The starting design was a 114-residue nanobody perched on a largely helical patch of a helix-turn-helix transcriptional regulator from Citrobacter. All structures and outcomes here were computed, not measured.

Target: MAVTVLTNNSYLRIGIKELMRNSNLMDDVIVLDLDSFNSLYELIGELEVLRLPKNKRLTYVGSKSIIFRLMDKLNPIPVSESLLRIKNDISAIKLSTFKELKEMVNQYHQLSLLTVRERQCLHALCQEENILRSAKLTNMTEKTFYTMVRNVTSKLNLQGLLQLRVFLSKEF

Starting nanobody: QVQLQESGGGLVQAGGSLRLSCAASGSTDGILAMGWYRQAPGKQREFVAISGRFAINYAGSVKGRFTISRDNAKNTVYLQMNSLEPEDTAVYYCNVVIRFQHYWGQGTQVTVSA

Numbering runs sequentially along each chain, not by an antibody scheme. CDR2 supplied much of the interface. Its R53 formed a salt bridge with target E42, F54 lay against target N8, S36, F37 and E46, and the backbone of R53, F54 and A55 hydrogen-bonded to that same E46. Binder I50 and N57 met target V49, while framework F47 leaned on target R51. L32 of CDR1 and R99 and F100 of CDR3 gathered around target Y41. Each step was made on the best design so far, the incumbent, and judged against it.

The first step, A33S/R99K, left the nanobody a stronger predicted binder and became the incumbent. Binder position 33 only grazed target V49 before and after. K99 stayed against target Y41, giving up a backbone hydrogen bond there and bonding to the backbone of target F172, while binder N57 gained a bond to the backbone of target L50. Because the swaps came together, neither could take the credit alone.

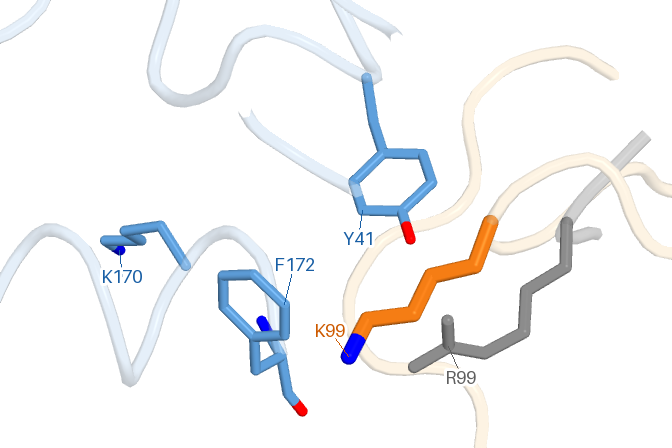
R99K beside target Y41, K170 and F172, with the old side chain gray, the new one orange and target residues blue. Only one of the repeated predictions is pictured each time, with dashes for its possible hydrogen bonds; a bond that most other predictions lack is treated as absent in the text.

The modeled complex suggested that I56L did not appreciably change binding, so the incumbent stayed. Both isomers merely brushed target V49, which probably gave their different branching little chance to matter.

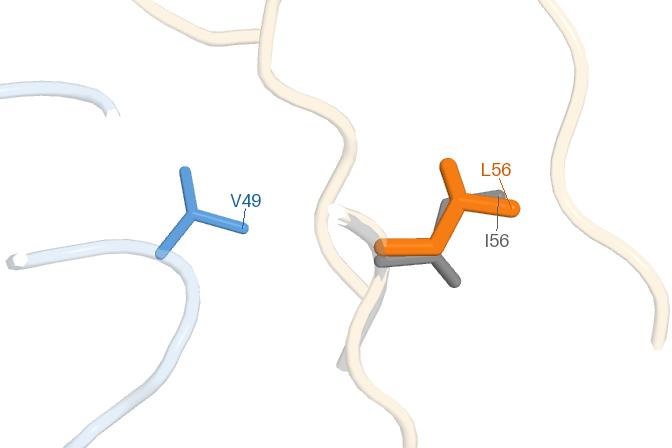
I56L next to target V49.

Adding L32Y was expected to make binding no different, and it was not kept. The tyrosine covered target Y41 and E42, as leucine had, and also reached G45, but binder N57 lost its bond to the target L50 backbone. There seemed to be room for a ring, without any net reward.

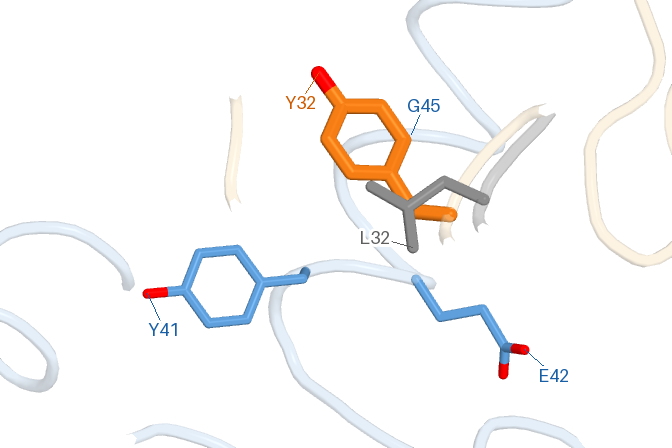
L32Y with target Y41, E42 and G45.

The N57D variant was predicted to bind far less strongly than the incumbent and was dropped. The asparagine had hydrogen-bonded to the backbone of target V49 and L50. Aspartate cannot donate such bonds, and its charge would sit poorly near backbone carbonyls. That was a plausible cause, but the variant could not be placed reliably on the target, so its contacts remained unknown.

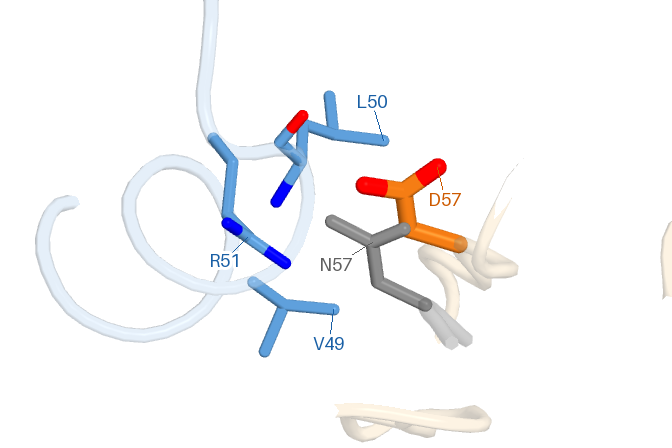
N57D with target V49, L50 and R51.

L32R/S33G left the nanobody a weaker binder in the prediction and was discarded. Where leucine had rested on target Y41 and E42, arginine lay against V49, which G33 still only skimmed. The pose shifted: binder K99 came off target Y41, and binder N57 traded its bond to the target V49 backbone for one to that of R51. A loosened hold around Y41 may have been the cost, though either swap could have caused it.

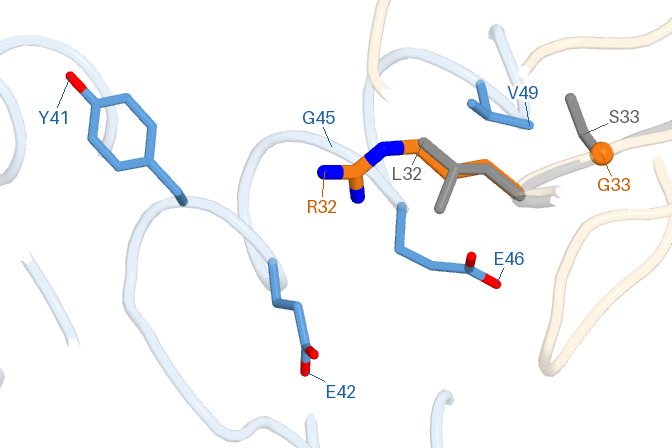
L32R/S33G, with the old binder laid onto the new pose, beside target Y41, E42, G45, E46 and V49.

The model indicated that A55S tightened binding, and this swap joined the incumbent. Serine kept the backbone hydrogen bond to target E46 and the contact with target L50, lost the contact with V49, and added a side-chain bond to E46. A hydroxyl is a compact donor for a carboxylate, which likely explained the gain.

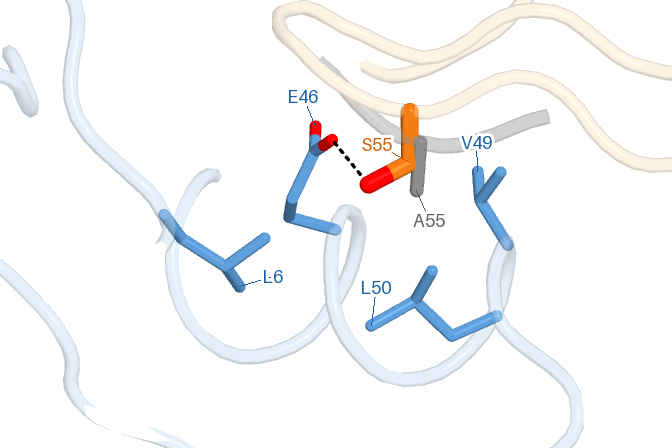
A55S among target L6, E46, V49 and L50.

Introducing F54H was expected to weaken binding, so phenylalanine stayed. Histidine remained against target F37 and E46, but replaced the packing against target T7, N8 and S36 with hydrogen bonds to N8 and the S36 backbone. Binder R53 also settled against target E42. These particular bonds apparently did not repay the lost packing.

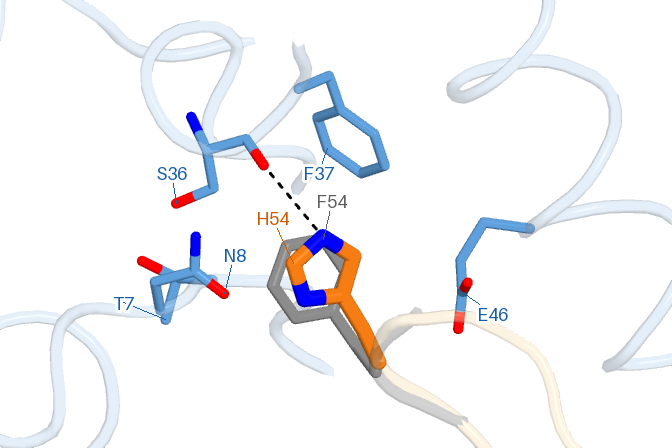
F54H with target T7, N8, S36, F37 and E46.

For S55F, computed binding was far weaker than the incumbent's, and the swap was rejected. The ring touched target L6, F37, E46 and L50, and the backbone bond to E46 survived, but the hydroxyl's bond was gone. Binder G30 and K99 gained backbone bonds to target Y41, while binder L32 and F54 lost contact with target E42 and T7, respectively. Since alanine had also lacked a hydroxyl, so large a loss suggested that bulk had disturbed the fit.

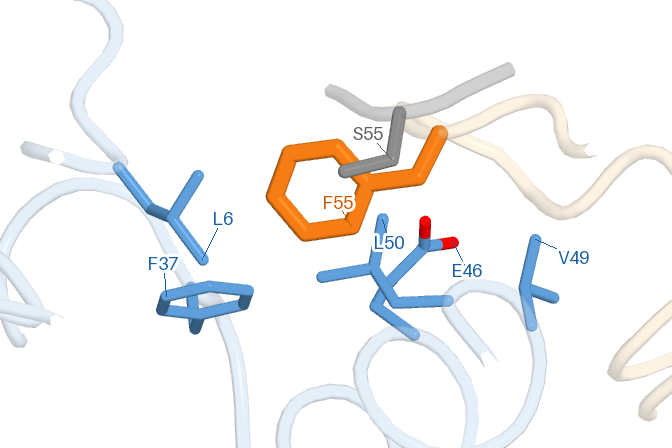
S55F among target L6, F37, E46, V49 and L50.

F54Q left the nanobody about as good a predicted binder as before, and the incumbent stood. Glutamine surrendered most of the ring's packing but hydrogen-bonded to target E42 and the S36 backbone. Binder S55 and N57 closed onto target V49, and binder R53 replaced L32 against E42. A polar residue could therefore serve here, perhaps because flexible glutamine placed its bonds better than histidine had.

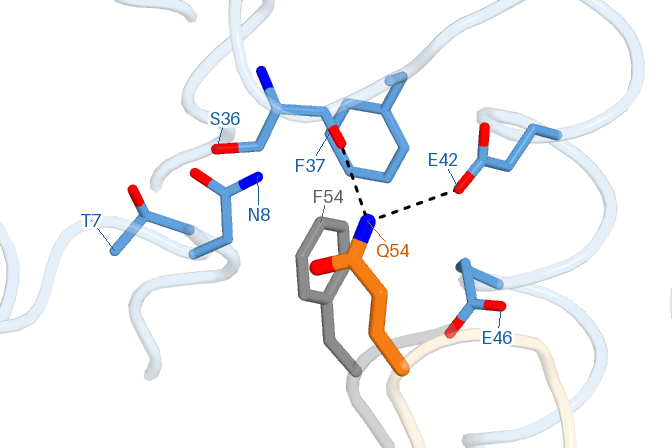
F54Q with target T7, N8, S36, F37, E42 and E46.

The modeled complex suggested that G52L loosened binding greatly, and glycine was retained. It had scarcely met target E46 and V49, whereas leucine pressed against both and G45. Binder F54 and S55 picked up contacts, but binder F47 left target R51, K99 left target Y41, and N57 lost its bond to target L50. The new side chain probably acted as a wedge where the loop needed to lie close.

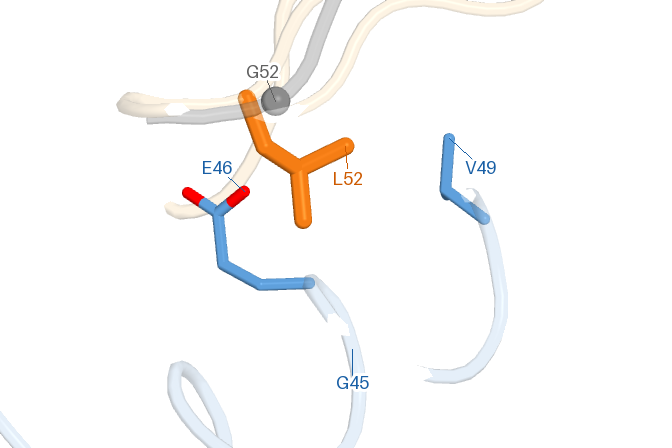
G52L facing target G45, E46 and V49.

Adding L32F/S33R was expected to make binding much weaker, and the pair was set aside. Phenylalanine covered target Y41, E42 and G45, just as leucine did in the incumbent. Arginine, unlike the serine, stretched across target G45 and V49 and formed a salt bridge with E48, while binder N57 lost its bond to target L50. The earlier tolerance of tyrosine at position 32 cast suspicion on crowding by arginine, but no variant isolated it.

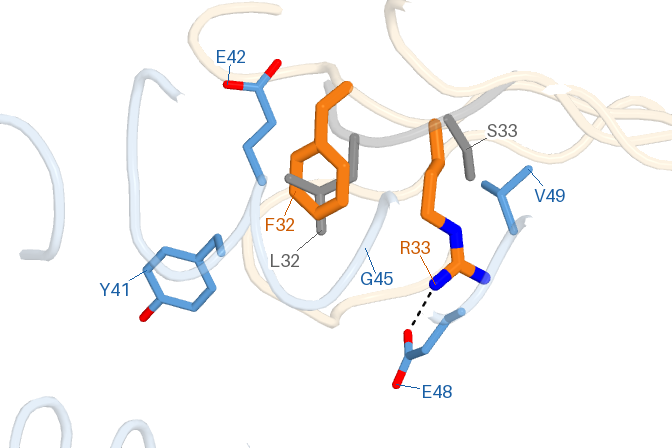
L32F/S33R with target Y41, E42, G45, E48 and V49.

The R53L variant was predicted to bind more strongly than the incumbent and replaced it. The salt bridge to target E42 and a hydrogen bond to the target S36 backbone both disappeared. Leucine instead lay along E42 and kept the backbone bond to target E46, while binder F54 reached target L6. Surface salt bridges often earn little because water competes for both partners, so a less flexible, nonpolar side chain may have been the better bargain.

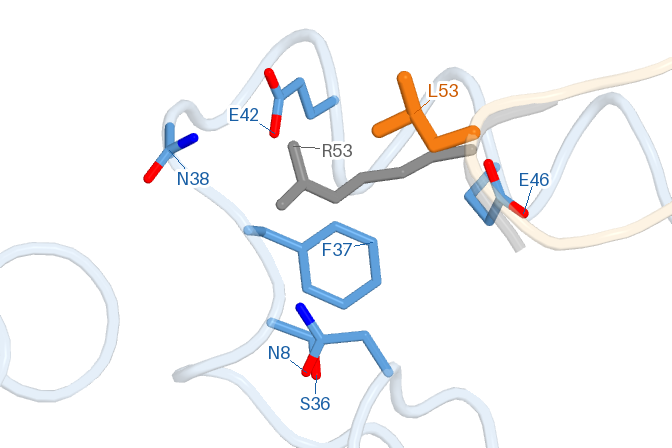
R53L near target N8, S36, F37, N38, E42 and E46.

F100V left the nanobody a roughly equal binder by prediction and was not adopted. Phenylalanine had spanned target Y41, I44 and H109, while valine reached only Y41. The more distant contacts seemed to contribute little.

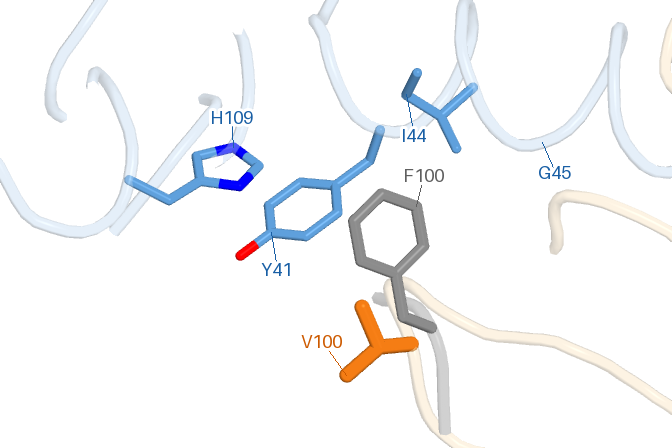
F100V with target Y41, I44, G45 and H109.

In the model, F54L did not noticeably alter binding, and the incumbent held. Leucine kept the contacts with target L6, T7, F37 and E46, exchanged S36 for N8, and preserved the backbone bond to E46. An aliphatic side chain apparently filled this site about as well as the ring.

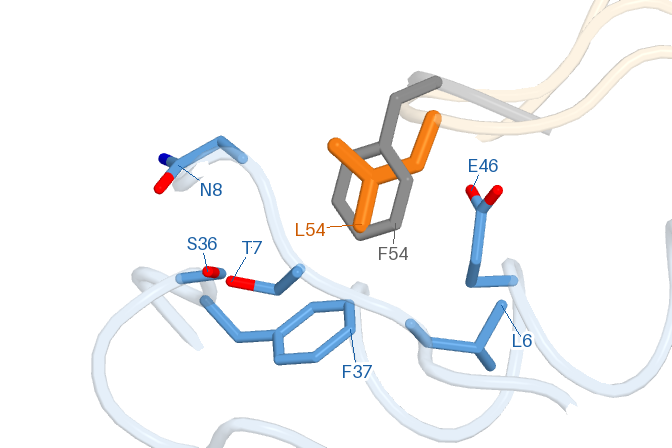
F54L among target L6, T7, N8, S36, F37 and E46.

Introducing S55K/F100W was expected to weaken binding severely, and neither swap was kept. Lysine lay against target L6 and L50 and retained the backbone bond to E46, but lost serine's side-chain bond without forming a salt bridge. Tryptophan stayed on target Y41 and I44, added a hydrogen bond to Y41 and lost H109. Excess bulk at binder position 55 would agree with S55F, although the tryptophan could not be cleared of blame.

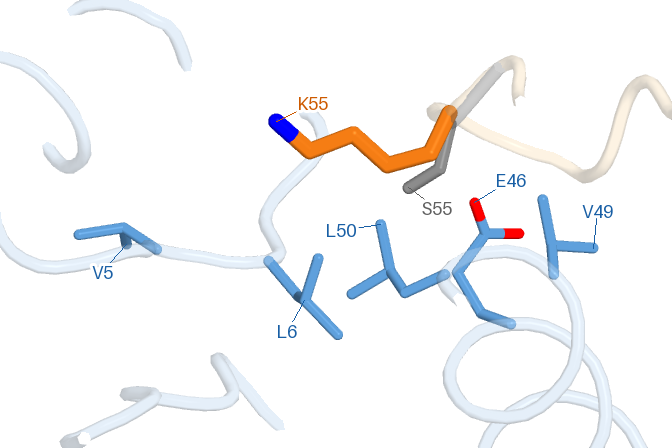
S55K with target V5, L6, E46, V49 and L50.

The best design overall carried A33S/R53L/A55S/R99K. It was predicted to bind far better than the start, with a confidently modeled interface.

Final nanobody: QVQLQESGGGLVQAGGSLRLSCAASGSTDGILSMGWYRQAPGKQREFVAISGLFSINYAGSVKGRFTISRDNAKNTVYLQMNSLEPEDTAVYYCNVVIKFQHYWGQGTQVTVSA

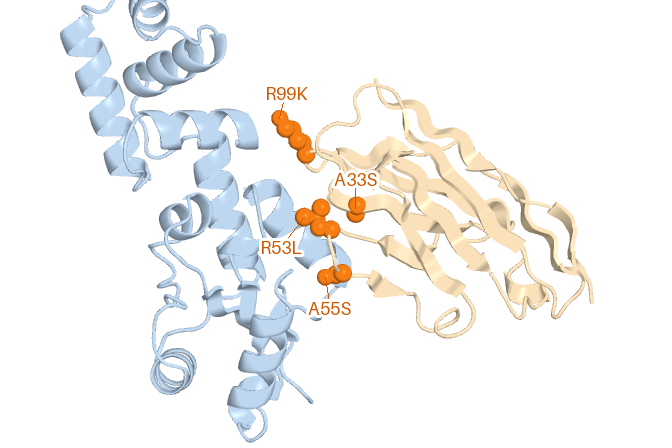
The whole final complex, with the target pale blue, the binder pale orange and side chains that differ from the start as orange spheres.

Taken together, the predictions favored a binder whose CDR2 lay close against the target helix, with the backbone of positions 53 to 55 hydrogen-bonded to target E46. That meant glycine at binder position 52, leucine over arginine at 53, a small hydrogen-bond donor at 55, and asparagine at 57 to engage the backbone of target V49 and L50. Binder position 54 accepted phenylalanine, leucine or glutamine, but fared worse with histidine. Binder F47 and I50 supported the interface and were never varied.

Around target Y41 the predictions were more permissive, accepting leucine or tyrosine at binder position 32 and phenylalanine or valine at 100, and favoring S33 and K99 as a pair. They argued against bulk at 52 or 55, aspartate at 57 and, less certainly because those swaps came in pairs, arginine at 32 or 33. Extra contacts and salt bridges appeared to matter less than letting CDR2 sit snugly over target E46 and V49.